Client: One isoleucine stands out at this site, midway along a strand rich in acidic residues. It belongs to a GntR family transcriptional regulator from Streptomyces.

The target sequence: MASNQIDDNGVILRDARTRYTTGQREENGAHGAFDAELRRSGRSPRTEVTVSRAAAPADVAELLGVEGDVVVRARQMFDGDRVIQIATTYIPVDIAEAAGIEQVDTGVGGIISRMKEAGYDQGDTAVEDIELRTATSEESAILGLSNGAEVVTINHIGATADGRVVEVTQHVLGKGWKLRYAAPLA

The starting minibinder, 65 residues long: VRIYFFIEEDADYIYVYIIVEGATEDERDAAREAAVEAVRRYASLASSSGKRLVVRIIFRSLSSS

Predicted starting complex, target first:
Amino acid sequence: MASNQIDDNGVILRDARTRYTTGQREENGAHGAFDAELRRSGRSPRTEVTVSRAAAPADVAELLGVEGDVVVRARQMFDGDRVIQIATTYIPVDIAEAAGIEQVDTGVGGIISRMKEAGYDQGDTAVEDIELRTATSEESAILGLSNGAEVVTINHIGATADGRVVEVTQHVLGKGWKLRYAAPLA
Amino acid sequence: VRIYFFIEEDADYIYVYIIVEGATEDERDAAREAAVEAVRRYASLASSSGKRLVVRIIFRSLSSS
């Protein structure tokens, strides 16, 4: 059995535990172990963010318990010139104002850190729905996919310990990303 | 970490529930990646029954027994 799972020494194991804490992953713009692995391979993901107010899709609005506009953070994540993920975050206006996240640059740790500082700590809880569906025409154009291509979606529902949903993020994954770097379950 | 799973089905969906308690961030990422791979590999089986496949992961704190 190979003894080297990351970079072949025990110092890496201690560093890996530190490097993959939520604050460190968000601070570097990384979103999980896959993004951290990409940076270690000498690539640098680039994210473009647009922030606006708009009505959320009906199912998202119901989850958030809001009837008007929400703050929408629309992100495209790049590997070179290719968009490899679309991520759209919907946040109630009162929460976004309290956290100061209705702006492109949300500082060290991103929106999760700002929301925690404002009293909206998501803690250890989350619900994520993962599904395969046909990409929309817009998604296909952005992600560089053929018409009729299928995409994996992840709908992330973030809530505080008392059950209030404070953000919903819809991810659409482009081709090739997860298939090359799948990690075993722990 | 503790992992429970079960399957529920309604007229339109097959849900594979994965409850993950007390996971580190790396363990959460691994579970998410496995779920992505599972839908990619097995959604066509649900489609042959006229249904869609959803893997629903619920992350939460480790419960006391």

How do they meet?

Consultant: Every structure and binding outcome here comes from computation, with nothing measured. That isoleucine is the target's I130. The binder's third strand pairs with the target's A126, E128 and I130 through backbone hydrogen bonds, while its helix covers I130, L132 and V152. Binder arginines form salt bridges with the target's E128, D129 and E131.

Client: What happens with V39K/I57M in the binder?

Consultant: The pair is predicted to destabilize the complex severely. Helix residue V39 and strand residue I57 both rest against the target's I130 beforehand; afterward, no reliable pose emerges. Burying a charged lysine there is plausibly costly, though methionine may contribute.

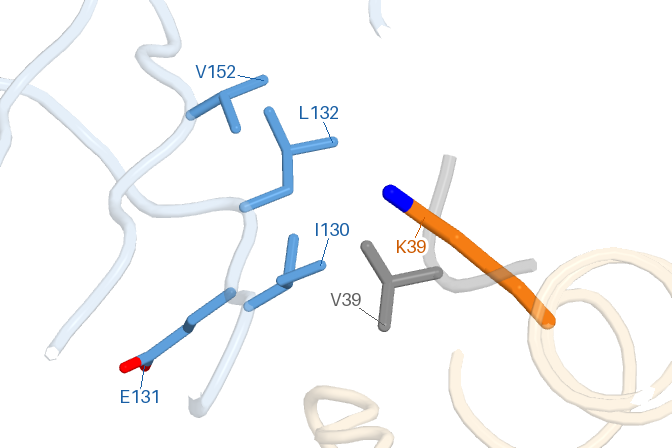
V39K near the target's I130, E131, L132 and V152, with the old side chain gray, the new one orange and target residues blue. Each close-up shows one of several predicted models, with close polar atoms joined by dashes; the discussion ignores those that don't recur across predictions.

Client: And L53I/F59R, both on the third strand?

Consultant: Predicted binding is far weaker, again without a dependable pose. L53 only grazes the target, whereas F59 lies against its A126 and E128. Losing that aromatic cover is the likelier cause.

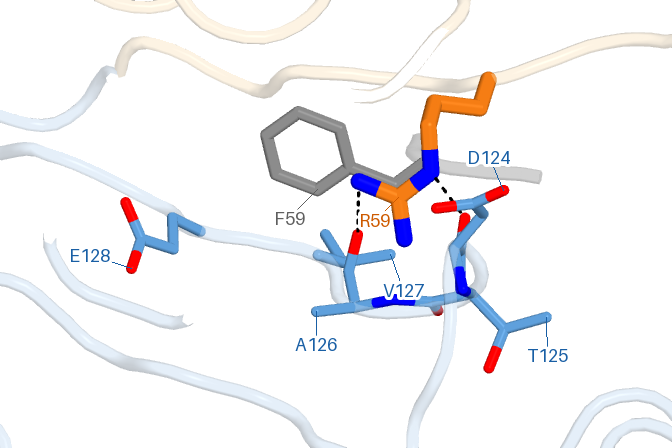
F59R beside the target's strand around A126 and E128.

Client: What about R52K/F59M?

Consultant: This design is predicted to bind much more weakly. Lysine keeps the charge but loses R52's salt bridge to the target's E131. M59 retains the backbone hydrogen bond to the target's A126 without phenylalanine's side-chain contacts, and the binder shifts.

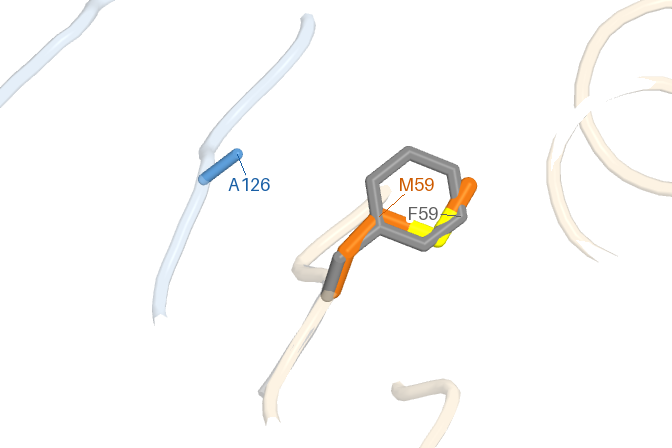
F59M by the target's A126, with the old binder laid onto the new pose.

Client: How does A43T/I57L fare?

Consultant: It is predicted to stabilize the complex and becomes the current lead. On the helix, T43 touches the target's L132 as alanine does; L57 preserves the hydrogen bond to its E128 and the contact with I130. The pose shifts, bringing binder V36 against the target's W177 and V39 away from V152. A subtly improved fit may be responsible, but neither swap can be credited alone.

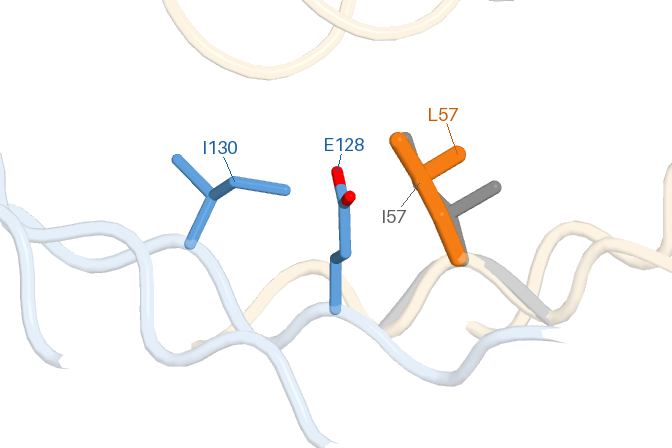
I57L by the target's E128 and I130, with the old binder laid onto the new pose.

Client: Starting from that lead, E33N/L57H?

Consultant: A large destabilization is predicted. N33 on the helix picks up the target's L179, but H57 keeps only the backbone bond, losing leucine's contact with the target's I130. Binder A35 leaves I130 too. Polar histidine probably suits this greasy spot poorly.

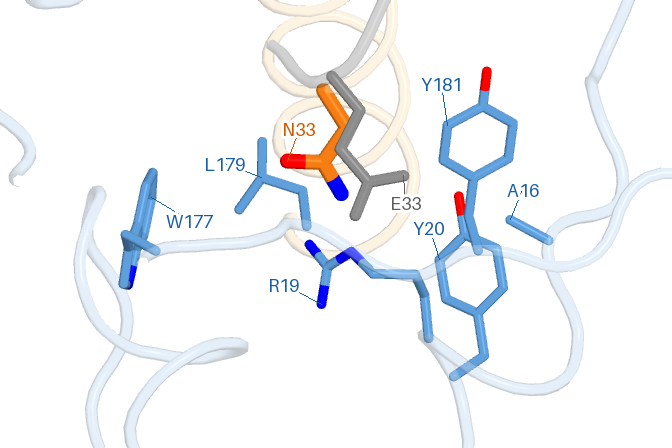
E33N among the target's R19, Y20, W177, L179 and Y181.

Client: What does T43F/R60N do?

Consultant: It is predicted to weaken binding sharply. F43 still meets the target's L132, and position 60, ending the strand, remains marginal. Binder D29 loses a salt bridge to the target's R25. Phenylalanine may be too bulky, but the contacts leave so large a drop unexplained.

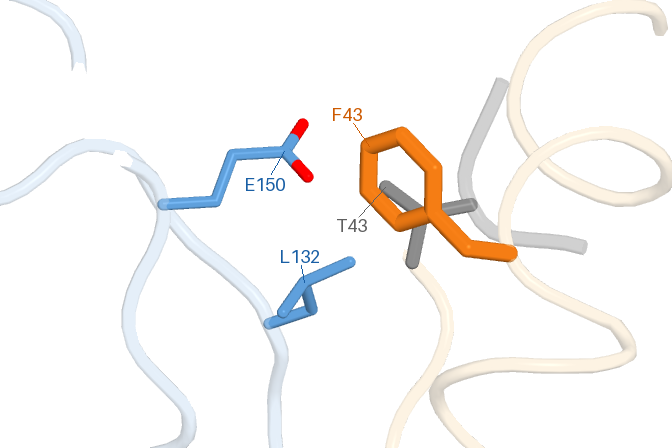
T43F near the target's L132 and E150.

Client: And A38Y/L53K?

Consultant: Much weaker binding is predicted. Helix position 38 makes no lasting target contact either way, and position 53 stays peripheral. Elsewhere, contacts come and go, with binder A35 losing the target's I130. The swaps might disturb the binder's own packing.

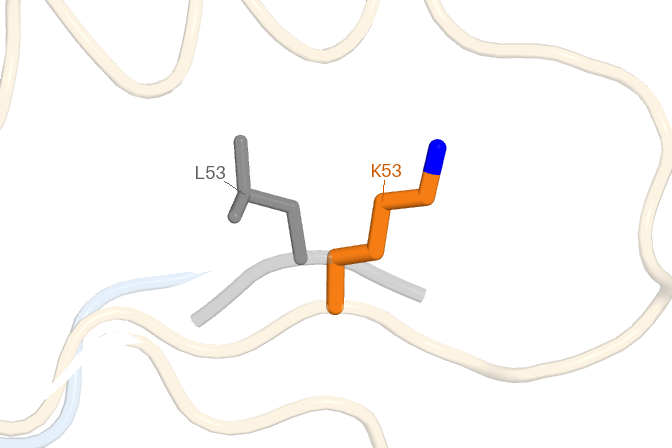
L53K, with no target residue close enough to draw.

Client: What of D26E/R40M, on the helix?

Consultant: Predicted stability is essentially unchanged, so the lead stays. E26 loses aspartate's salt bridge to the target's R25, while M40 lies against the target's V152 as arginine does. Position 40's charge therefore seems dispensable.

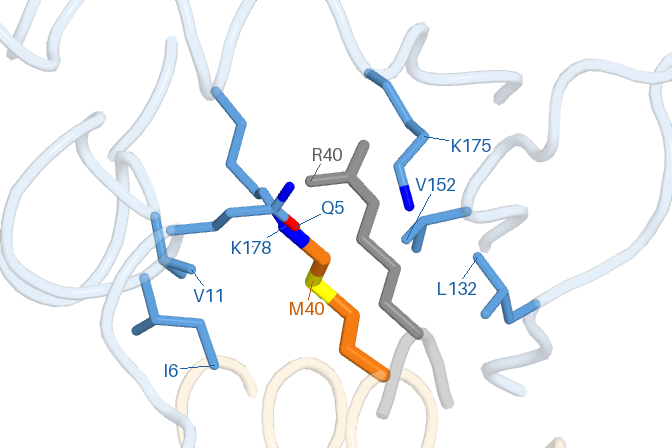
R40M near the target's L132, V152, K175 and K178.

Client: How about A35L/V39A?

Consultant: Together they are predicted to destabilize the complex greatly, leaving no trustworthy pose. In the lead, both helix residues touch the target's I130, and V39 also reaches E131 and L132. Leucine may crowd one spot while alanine hollows out the other.

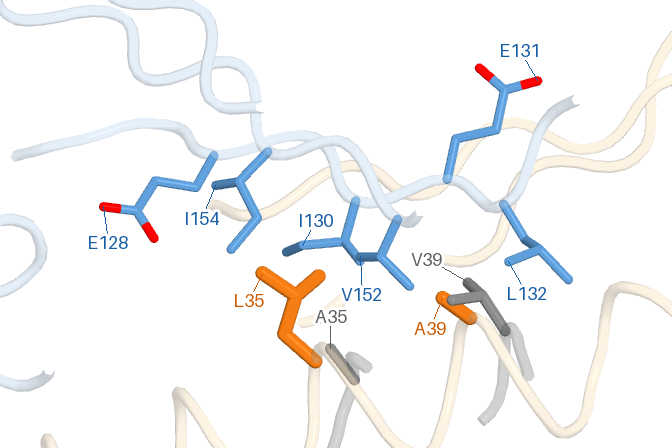
V39A and A35L around the target's I130, L132 and V152, with the variant laid onto the earlier pose.

Client: And I58A/F59W?

Consultant: This one is predicted to bind far more weakly, and its placement is uncertain. I58 merely brushes the target's A126 and V127, while F59 rests on its E128. Tryptophan could be oversized, or alanine, a poorer strand former, could loosen the pairing.

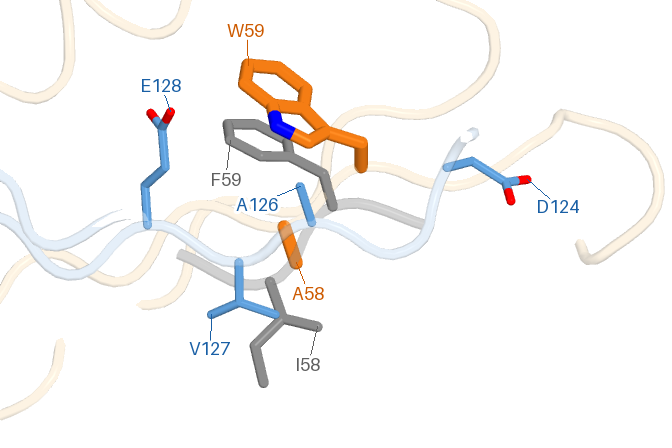
F59W and I58A opposite the target's D124, A126, V127 and E128.

Client: What comes of A30S/A34V?

Consultant: Predicted binding holds about level, and the lead stays. Both helix alanines just skim the target's L13, and their replacements make no steady contact. The shifted pose loses salt bridges to the target's R25, suggesting those matter little.

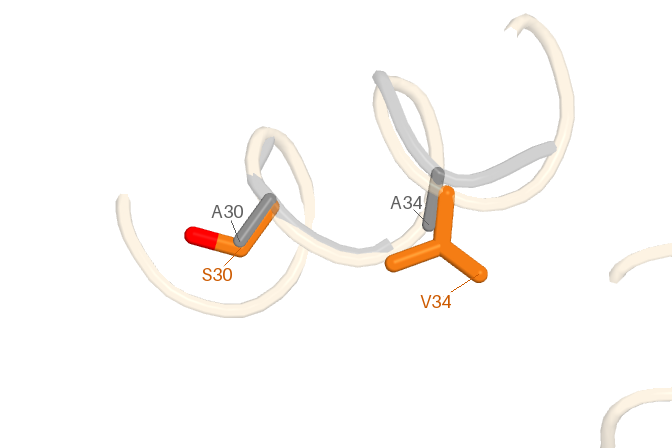
A30S and A34V, with the old binder laid onto the new pose and no target residue close enough to draw.

Client: What about F5I/V36I?

Consultant: The design is predicted to bind more tightly and takes over as the current lead. Position 5, on the first strand, stays clear of the target. I36 keeps valine's contact with the target's V152 but drops W177. Its extra carbon may fill the hydrophobic patch better, or I5 may help the binder's core; the contacts don't settle it.

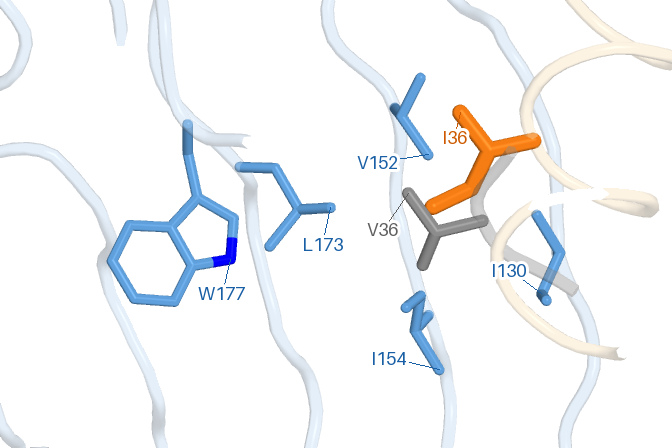
V36I among the target's I130, V152, I154, L173 and W177.

Client: On that background, E33L/F59V?

Consultant: It is predicted to destabilize the complex. L33 touches the target's L179 and Y181 but cannot make glutamate's hydrogen bond to the R180 backbone. V59 keeps the strand pairing yet no longer covers the target's E128, and binder R32 loses packing there too. Either swap could be responsible.

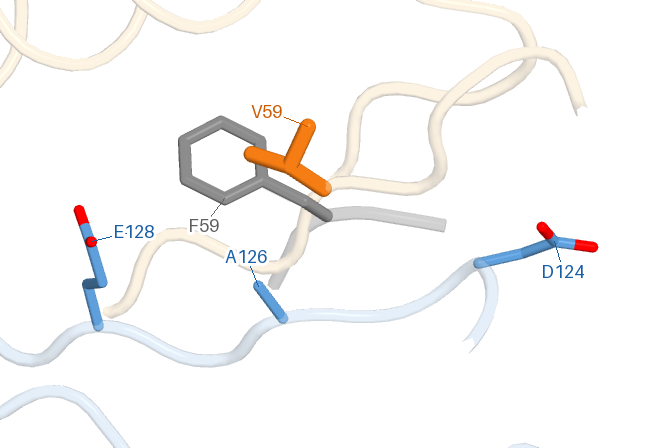
F59V near the target's D124, A126 and E128.

Client: And A34T/S48G?

Consultant: No real change in stability is predicted, so the lead stands. Neither helix position steadily contacts the target, before or after, which probably explains the tolerance.

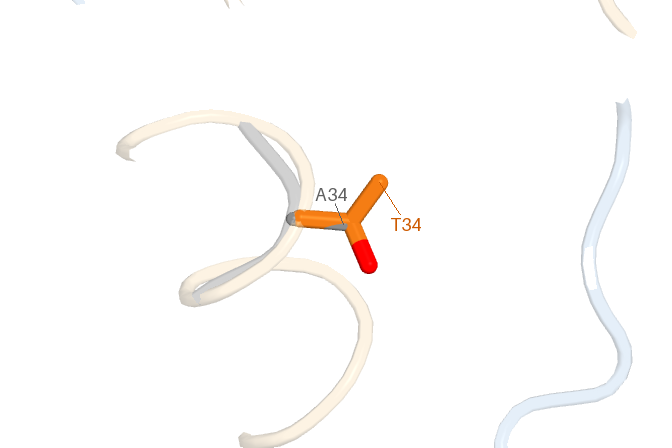
A34T, with the old binder laid onto the new pose and no target residue close enough to draw.

Client: How does L53H/I58M do?

Consultant: Predicted binding falls steeply, with no credible pose. Both original residues only graze the target, so direct contacts explain little. They may instead support the binder's pairing strand.

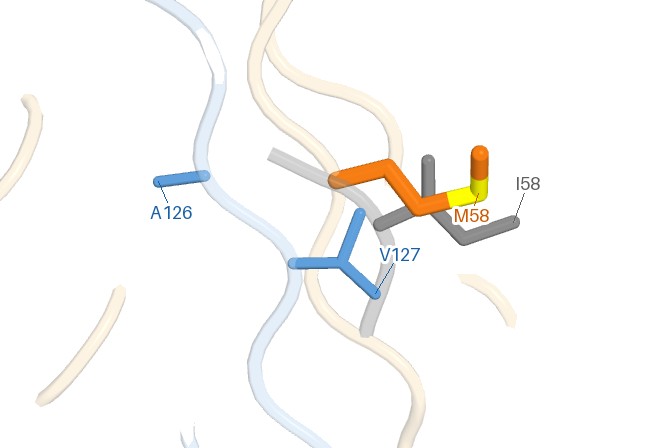
I58M next to the target's A126 and V127.

Client: What happens with E25F/R32F, on the helix?

Consultant: The complex is predicted to be far less stable. F25 loses glutamate's contact with the target's Y20. F32 touches the target's E128, I130 and I154 but forfeits arginine's salt bridge to E128, and the shifted pose pulls binder A35 off I130. Extra hydrophobic contact apparently fails to compensate.

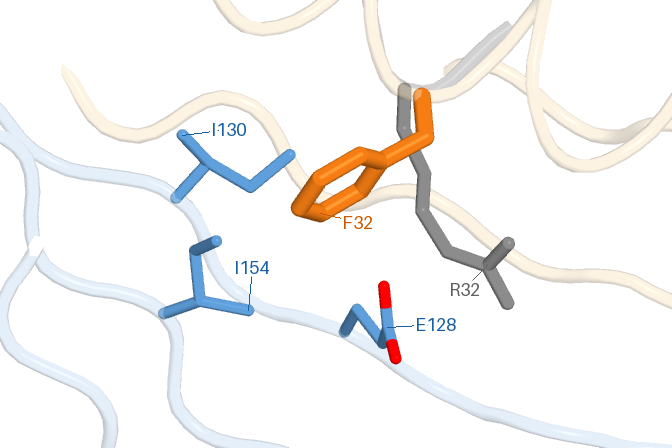
R32F against the target's E128, I130 and I154, with the old binder laid onto the new pose.

Client: And A35G/L45A?

Consultant: It is predicted to bind about as well as the lead, which stays. Glycine retains only a faint touch of the target's I130, and helix position 45 remains out of contact. Position 35 seems to tolerate shrinking, whereas the design enlarging it fares badly.

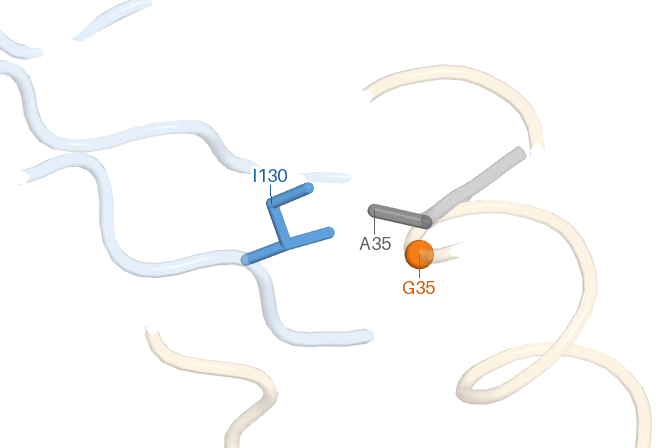
A35G beside the target's I130.

Client: Which design comes out best overall?

Consultant: The one carrying F5I/V36I/A43T/I57L, predicted to bind more tightly than the start, with a confidently modelled interface.

Its sequence: VRIYIFIEEDADYIYVYIIVEGATEDERDAAREAAIEAVRRYTSLASSSGKRLVVRLIFRSLSSS

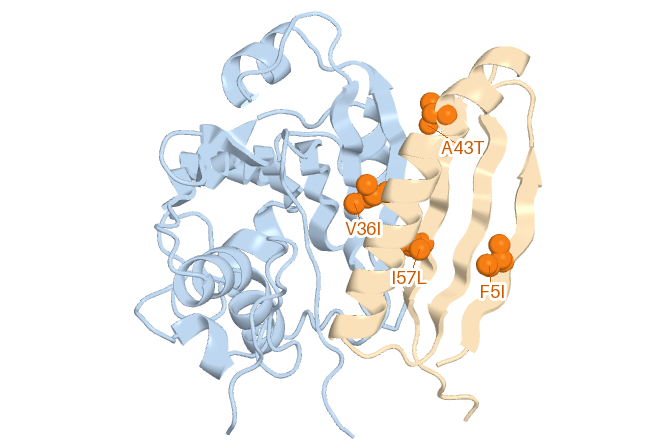
The final complex, target pale blue and binder pale orange, with side chains that differ from the start as orange spheres.

Client: So what does this target want from a binder?

Consultant: The predictions favor a strand whose backbone at binder positions 55, 57 and 59 pairs with the target's I130, E128 and A126. Over the target's I130, L132 and V152, they favor compact, mostly nonpolar side chains: a small residue at 35, isoleucine at 36, valine at 39, threonine at 43 and leucine at 57. Keep phenylalanine at 59, glutamate at 33 for the target's R180 backbone, and arginines at 32, 52 and 56 facing its E128, E131 and D129.

Avoid charged or strongly polar residues at 39 and 57, and bulk at 35 and 43. Be wary of changing 53 and 58, despite their light contacts. Binder positions 30, 34, 45 and 48 look more forgiving. Because the swaps come in pairs, each single-position preference remains an inference.